# A minibinder against a bacterial putative 4-hydroxybenzoyl-CoA thioesterase

Target sequence: MMLSNTLKRRVEWGDCDPAGIVFNPQFFRWFDHGTSMLYEAAGWPKQEMLAKFGAAGCPLVDTRATFKAPCSYGDDIEITTEVAEVKDRSFDIRHTLTKNGKVCVEGVETRVWTVKDPERGLKSAPIPEELVRRFRAE

Starting binder sequence: GESIDDFLDRYADRLIPIIRRYYGRMLAAYNPDFDEDTYEAWARQWLEYFKRFLQSQHGGGYDVEFRQVDDNSFEIAVRFKDDDDD

Computed backbone of the complex, before any changes:
Amino acid sequence: MMLSNTLKRRVEWGDCDPAGIVFNPQFFRWFDHGTSMLYEAAGWPKQEMLAKFGAAGCPLVDTRATFKAPCSYGDDIEITTEVAEVKDRSFDIRHTLTKNGKVCVEGVETRVWTVKDPERGLKSAPIPEELVRRFRAE
Amino acid sequence: GESIDDFLDRYADRLIPIIRRYYGRMLAAYNPDFDEDTYEAWARQWLEYFKRFLQSQHGGGYDVEFRQVDDNSFEIAVRFKDDDDD
Repeated sequence: MMLSNTLKRRVEWGDCDPAGIVFNPQFFRWFDHGTSMLYEAAGWPKQEMLAKFGAAGCPLVDTRATFKAPCSYGDDIEITTEVAEVKDRSFDIRHTLTKNGKVCVEGVETRVWTVKDPERGLKSAPIPEELVRRFRAE
Repeated sequence: GESIDDFLDRYADRLIPIIRRYYGRMLAAYNPDFDEDTYEAWARQWLEYFKRFLQSQHGGGYDVEFRQVDDNSFEIAVRFKDDDDD
């Protein structure tokens, strides 16, 4: 069973265009926040996680979202963010946004674990074993 | 990275019809005075907001694909280009 976290929120005017409809790019920001909370569920806020494991970062390299129903001001939504796959140097995260039990948006993103290269660059690196166990909920 | 004008030129014609279909009923019901010029300005802001999100994720380039899934749904896929990958 993979690590997961669920956020509940109400759509506010700040999330919306003047017509009260959520802009689709906002869902990517909410998913990015969901990923941050998934790191906290693994044990650490992102900045602490990176420092603990000596990482330069875990940048986003691929993201995709399928929009099945729009959201508007005042909607109560749930966003479930979960580890979908853990590889040697990368991991996939899945997002599911629901309103009244109905899936409105599905997302998948891929991130790469990176360290600083001593010669001024960034490079991929194996995900630390302790973090892999946390992502796998072991 | 890509200027906002270049981004709009590349993606607006592909995205606007999809968003219009996806949002059409909600926009009309929410604001019956919403006309084509206002809708186009809204869609350009949408793309500008999206471009800023993309830039916040990666310092290099990116490719965006928009795909109509069915009458009421669509997909956005983004691949971020590695500056060192050729």

Every structure and every effect on binding described here is computed, and none comes from an experiment.

## 1. Y to F at position 23

Mutating Y to F at position 23, in the binder's first helix, is predicted to be harmless. The tyrosine lies against target I21 and P70 and hydrogen-bonds to V22 and N24. Phenylalanine lacks the hydroxyl and touches only target I21 and F23, so those bonds appear dispensable. The starting design remains the running best.

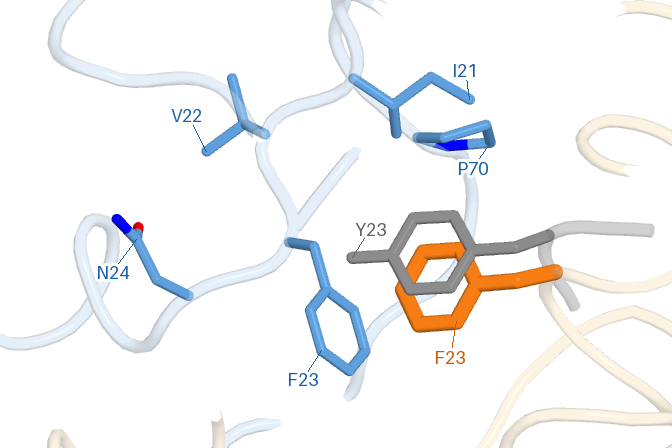
Y to F at position 23, with the old side chain gray, the new one orange and target I21, V22, F23, N24 and P70 blue. Dashes in these pictures mark polar contacts in a single prediction; the text counts only contacts that most of the models share.

## 2. Q to E at position 57, V to A at position 78

This candidate ranks lower and is dropped. In the second helix, E57 still touches target L60 and gains a salt bridge to R111, but sits near the like-charged D32. On the binder's second strand, A78 keeps the backbone hydrogen bond to target T63 but loses valine's side-chain contact. Repulsion or thinner packing could be responsible.

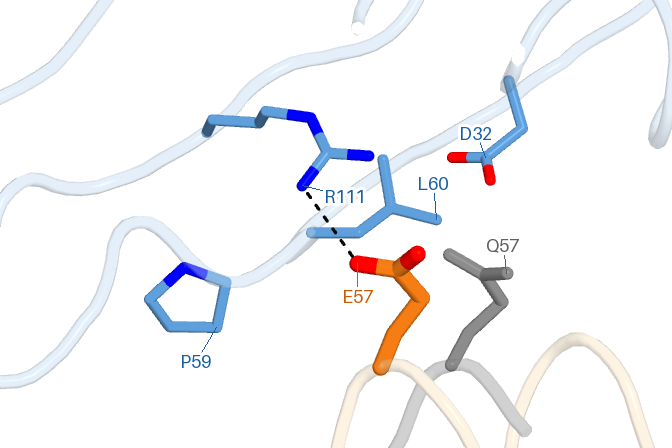
Q to E at position 57, with target D32, P59, L60 and R111.

## 3. Y to R at position 23, Y to M at position 30

The pair leaves predicted binding about the same and is not kept. R23 trades tyrosine's hydrogen bonds for a salt bridge to target D17 and still contacts I21. In the following loop, M30 only grazes target A19, where tyrosine rested. Gains and losses may cancel.

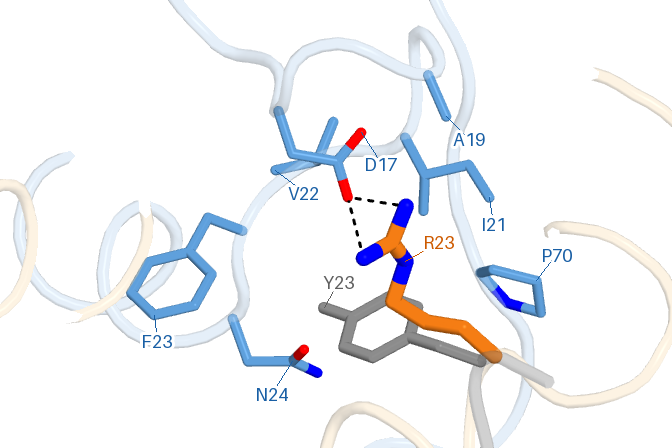
Y to R at position 23, with target D17, A19, I21, V22, F23, N24 and P70.

## 4. M to Q at position 26, V to R at position 78

The candidate underperforms the running best in silico. Both positions keep their target partners, I21 and P70 for Q26 and T63 for R78, but polar side chains now replace hydrophobic ones. The binder's W42 and W46 also lose contact with target F23. Either mutation could be the cause, and neither is kept.

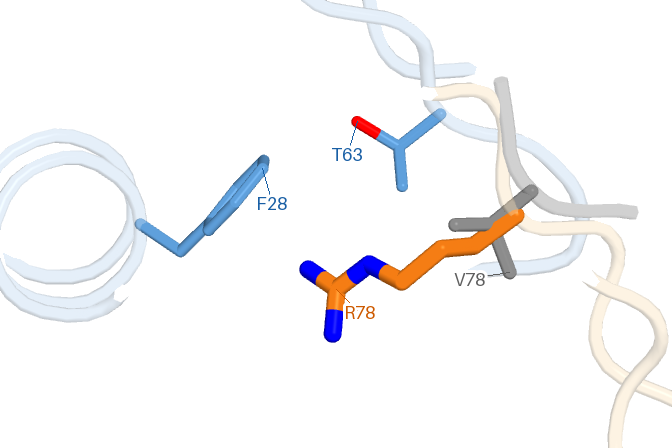
V to R at position 78, with target F28 and T63.

## 5. M to H at position 26

This mutation is predicted to improve binding, and the candidate becomes the running best. Methionine, in the first helix, offers only nonpolar contact with target I21 and P70. Histidine lies against A69 and P70 and hydrogen-bonds to the backbone of K68. A compact ring with polar nitrogens probably suits this loop, where a backbone group is available beside nonpolar side chains.

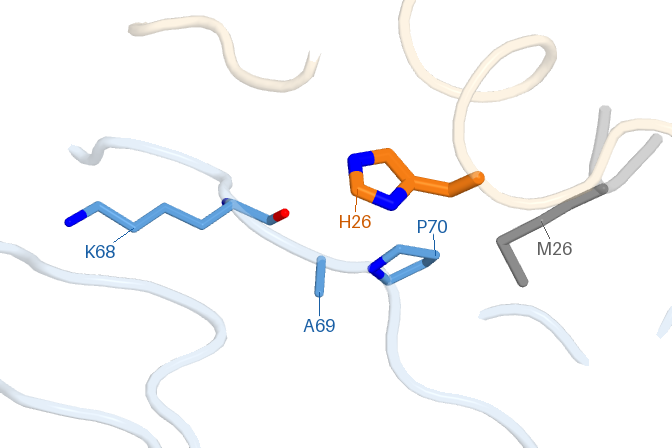
M to H at position 26, with the old binder laid onto the new pose beside target K68, A69 and P70.

## 6. N to F at position 72, R to M at position 79

The ranking is essentially unchanged, and the running best stands. Before and after, binder position 72 only skims target F67 and K68, and position 79 only skims V61 and D62. Added hydrophobicity seems to offer little so far out on the rim.

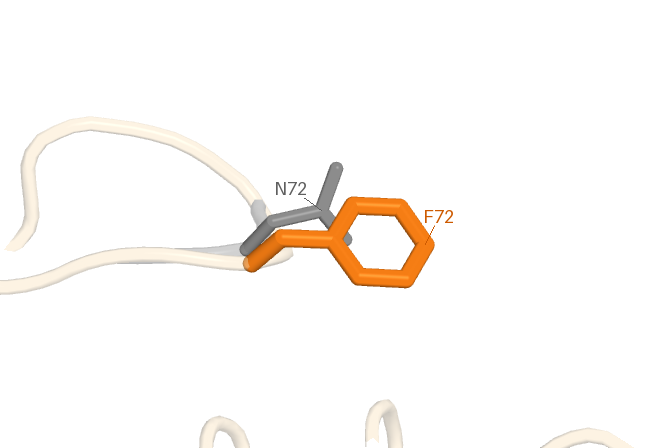
N to F at position 72, with no target residue close enough to be drawn.

## 7. Q to R at position 57, V to D at position 78

This candidate is predicted to bind far worse and is discarded. No reliable pose emerges, so its contacts are unknown. Judging from earlier poses, R57 might be repelled by target R111, while D78 would place a charge where valine meets target T63.

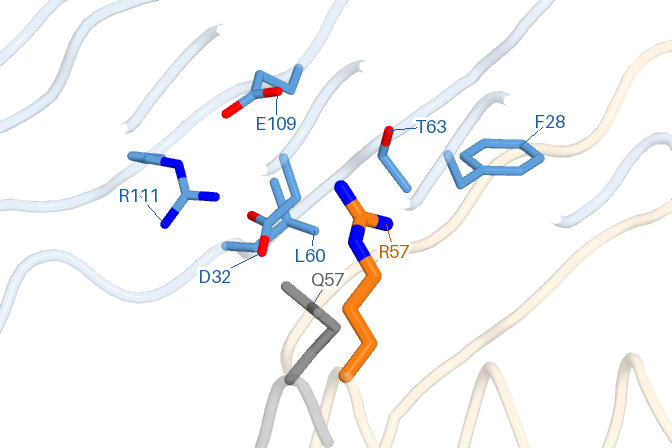
Q to R at position 57, laid onto the earlier design's pose near target F28, D32, L60, T63, E109 and R111.

## 8. A to M at position 77

The mutation is neutral in silico and is not carried forward. Methionine rests against target R64, as alanine does, and the binder's E75 gains a hydrogen bond to target T66. This strand position apparently has room for a longer side chain but little use for it.

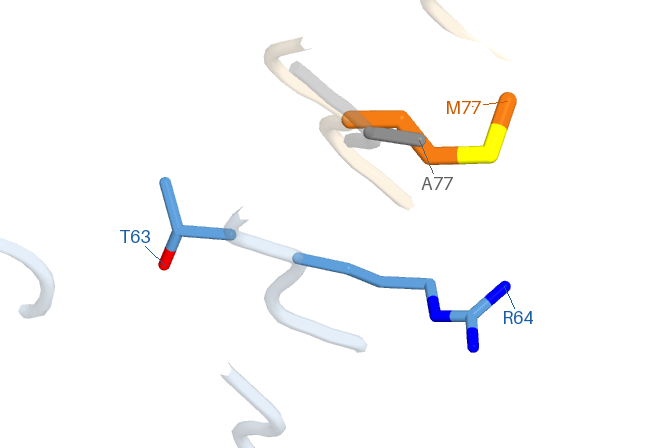
A to M at position 77, with target T63 and R64.

## 9. Y to H at position 22, F to H at position 80

The candidate ranks far lower and is set aside. In the first helix, Y22 contacts target F67, A69 and P70 and bonds to the A69 backbone, whereas H22 touches only K68. The binder's H26 loses its bond to K68 as well. On the strand, H80 stays paired with target V61 but gives up L60. Contacts thus erode at both ends of the site, and the effects cannot be separated.

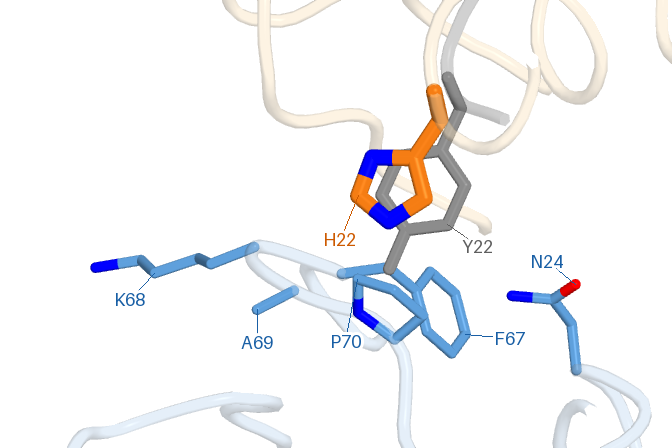
Y to H at position 22, with target N24, F67, K68, A69 and P70.

## 10. W to L at position 46, F to N at position 53

Together these second-helix mutations are predicted to impair binding, so neither is kept. L46 retains target P25 but loses tryptophan's contact and hydrogen bond with N24. N53 makes no lasting contact where phenylalanine covered target F28 and R29. The smaller side chains probably leave the target's helix less well covered.

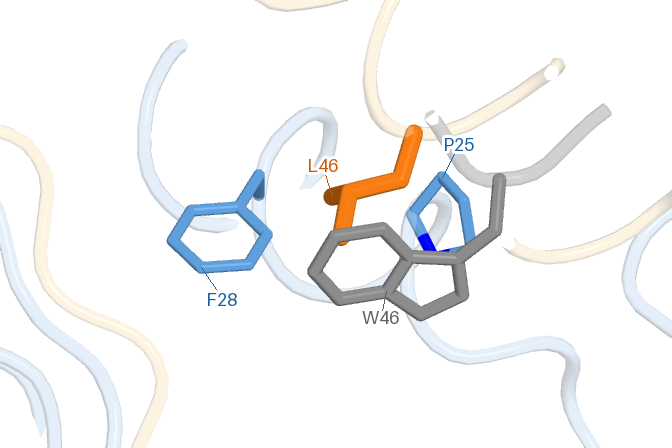
W to L at position 46, with the old binder laid onto the new pose beside target P25 and F28.

## 11. H to W at position 26, W to Y at position 46

This pair is predicted to be harmful, and the running best holds. W26 touches target P70 but loses A69 and the hydrogen bond to K68. Y46 contacts target F23 instead of N24 and P25. Both positions remain aromatic, which suggests that ring shape and the placement of polar atoms also matter.

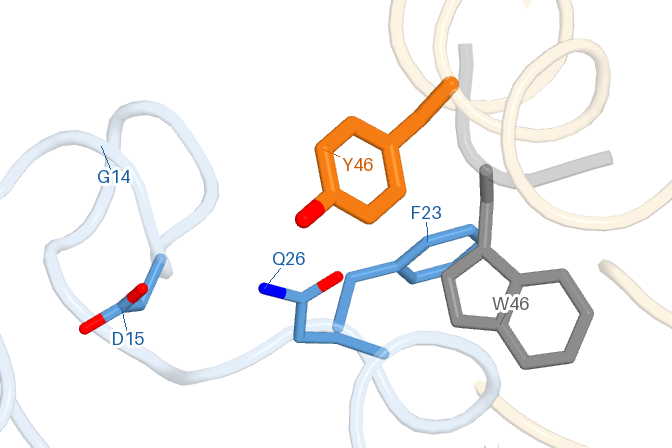
W to Y at position 46, with the old binder laid onto the new pose beside target G14, D15, F23 and Q26.

## 12. F to T at position 74, E to Q at position 75

The candidate underperforms in silico and is dropped. T74 preserves backbone pairing and contact with target F67 but no longer reaches N24. Q75 gains a hydrogen bond to target T66, while the binder's Y49 loses its bonds to target Q26 and R29. Removing the ring at 74 is a plausible cause, though it is not tested alone.

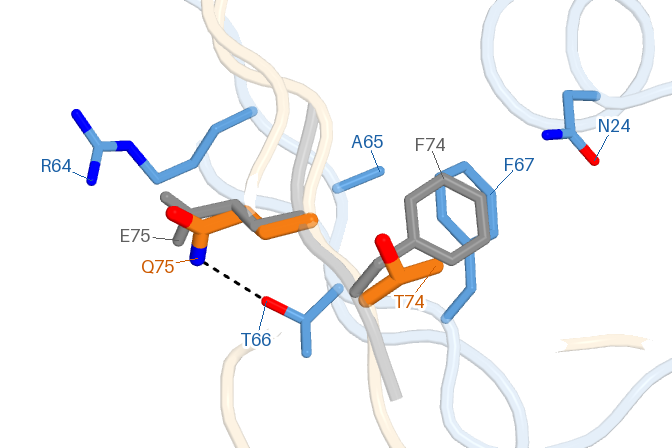
F to T at position 74 and E to Q at position 75, with target N24, R64, A65, T66 and F67.

## 13. Y to V at position 22, F to W at position 80

Binding is predicted to be worse, and the running best stays. V22 has no persistent target partner, and the binder's H26 again loses its bond to target K68. W80 extends phenylalanine's reach from target L60 and V61 to D62 and T63. That broader contact either fails to offset the losses or is itself a poor fit.

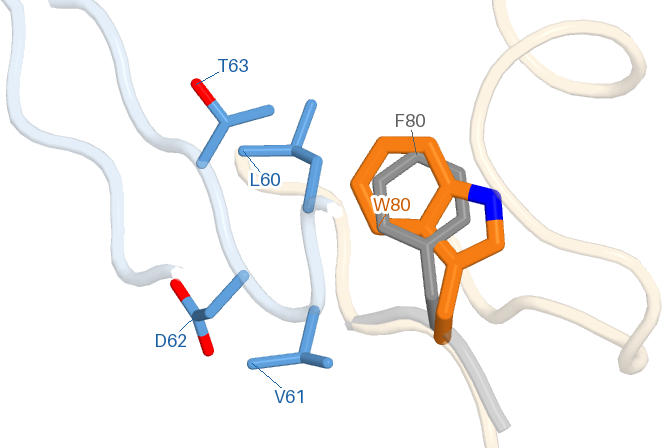
F to W at position 80, with target L60, V61, D62 and T63.

## 14. H to W at position 26, F to R at position 80

These mutations are predicted to be very harmful and are discarded. W26 again forfeits the bond to target K68. R80 keeps its backbone pairing with target V61 but loses L60, a leucine likely to prefer a nonpolar neighbour. A new salt bridge from binder R79 to target D62 does not rescue the candidate.

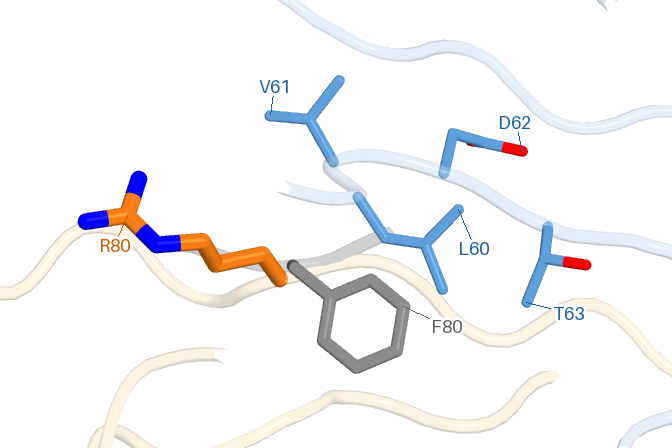
F to R at position 80, with target L60, V61, D62 and T63.

## 15. Y to N at position 22

This candidate ranks level with the running best and does not replace it. N22 loses all of tyrosine's steady contacts, and the binder's H26 shifts from target K68 and A69 toward I21. A new bond from binder Y30 to the backbone of target P18 may compensate. Since Y22 appears replaceable, suspicion in candidates 9 and 13 moves toward position 80.

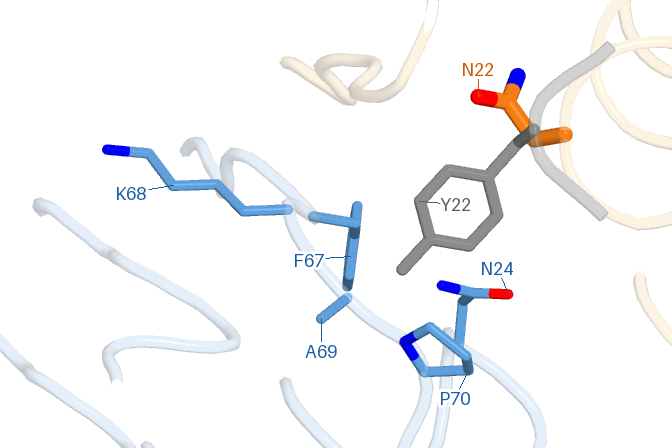
Y to N at position 22, with target N24, F67, K68, A69 and P70.

## 16. H to F at position 26

The candidate ranks lower, so histidine stays. Like the original methionine, F26 lies against target I21 and P70, and it cannot hydrogen-bond to K68. This suggests that histidine offers more than a ring, although candidate 15 shows that losing its bond need not always carry a cost.

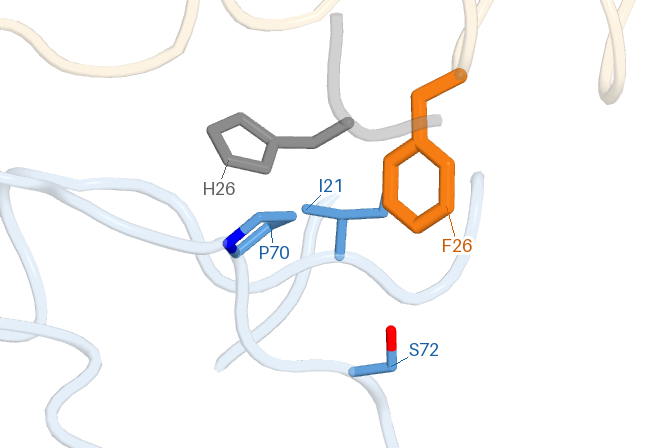
H to F at position 26, with the old binder laid onto the new pose beside target I21, P70 and S72.

## 17. W to Q at position 42, L to F at position 54

This candidate outperforms the running best in silico and takes its place. In the second helix, Q42 keeps tryptophan's hydrogen bond to target D17 and nestles against that residue, leaving F23. F54 brushes target F28 and T63, where leucine had no lasting contact. Binder Y23 switches its hydrogen bond from target N24 to D17, and binder R79 forms a salt bridge with target D62. A better polar fit or fuller packing could explain the gain, but neither mutation is tested alone.

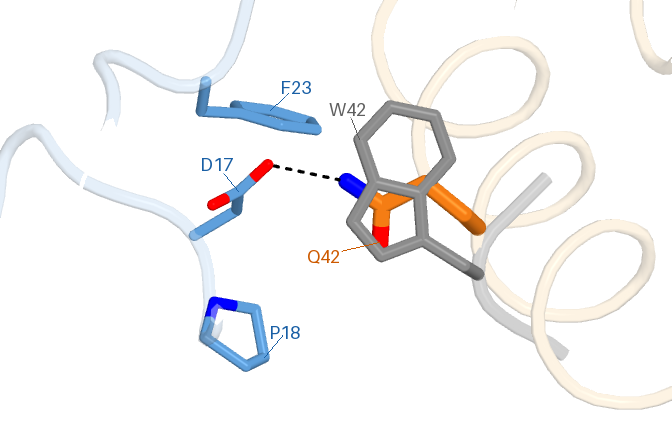
W to Q at position 42, with target D17, P18 and F23.

## 18. N to V at position 31, W to E at position 46

The pair is predicted to impair binding and is not kept. Loop position 31 stays clear of the target. E46 retains tryptophan's partners, target F23, N24 and P25, and adds a hydrogen bond to N24, while binder Y23 loses target D17 and I21. Burying a carboxylate against a largely nonpolar patch may cost more than the new bond returns.

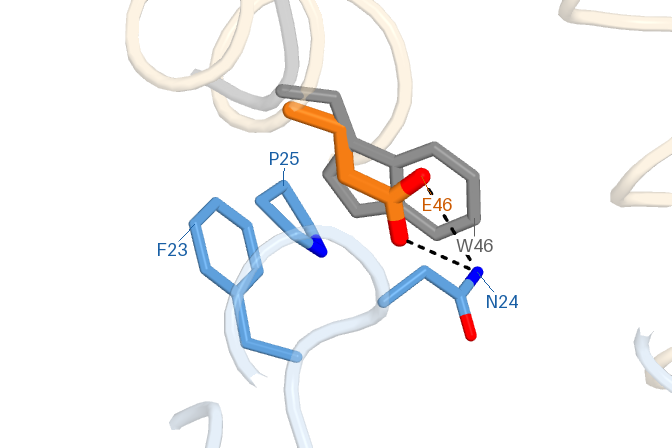
W to E at position 46, with target F23, N24 and P25.

## What the target asks of a binder

The best design overall is candidate 17, which carries M to H at position 26, W to Q at position 42 and L to F at position 54. It is predicted to bind far better than the start, and its modelled interface is confident.

Final binder sequence: GESIDDFLDRYADRLIPIIRRYYGRHLAAYNPDFDEDTYEAQARQWLEYFKRFFQSQHGGGYDVEFRQVDDNSFEIAVRFKDDDDD

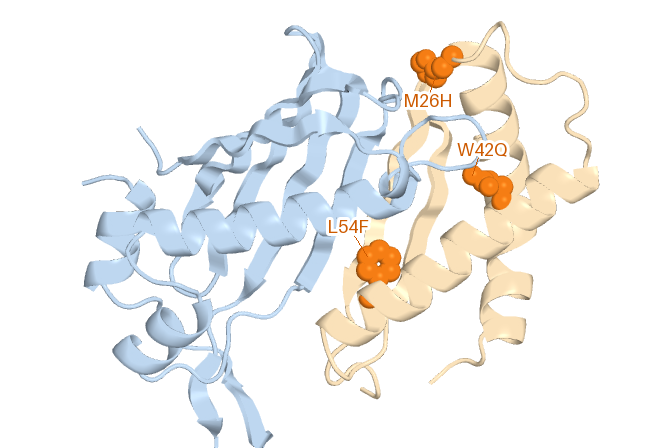
The final complex, with the target pale blue, the binder pale orange and side chains that differ from the start as orange spheres.

The predictions favor a binder strand that pairs with the backbone of target V61, T63, A65 and F67, using hydrophobic side chains at binder positions 74, 76, 78 and 80. Beside it, the aromatic binder residues W46, Y49, F50 and F53 cover the target surface from F23 to D32. Every candidate that replaces W46, F53, F74, V78 or F80 ranks lower, though always with a second mutation present.

At the target's loops, the predictions favor compact side chains that can hydrogen-bond. The clearest case is binder H26 beside target K68 and P70, where it outperforms both methionine and phenylalanine. Binder Q42 at target D17 is favored in combination with F54. Binder positions 22, 23, 30, 72, 77 and 79 tolerate some substitution without gain.

The changes to avoid, as far as paired mutations can show, are charges at binder positions 46, 57, 78 and 80, a bulkier ring at 26, and smaller side chains in the aromatic core.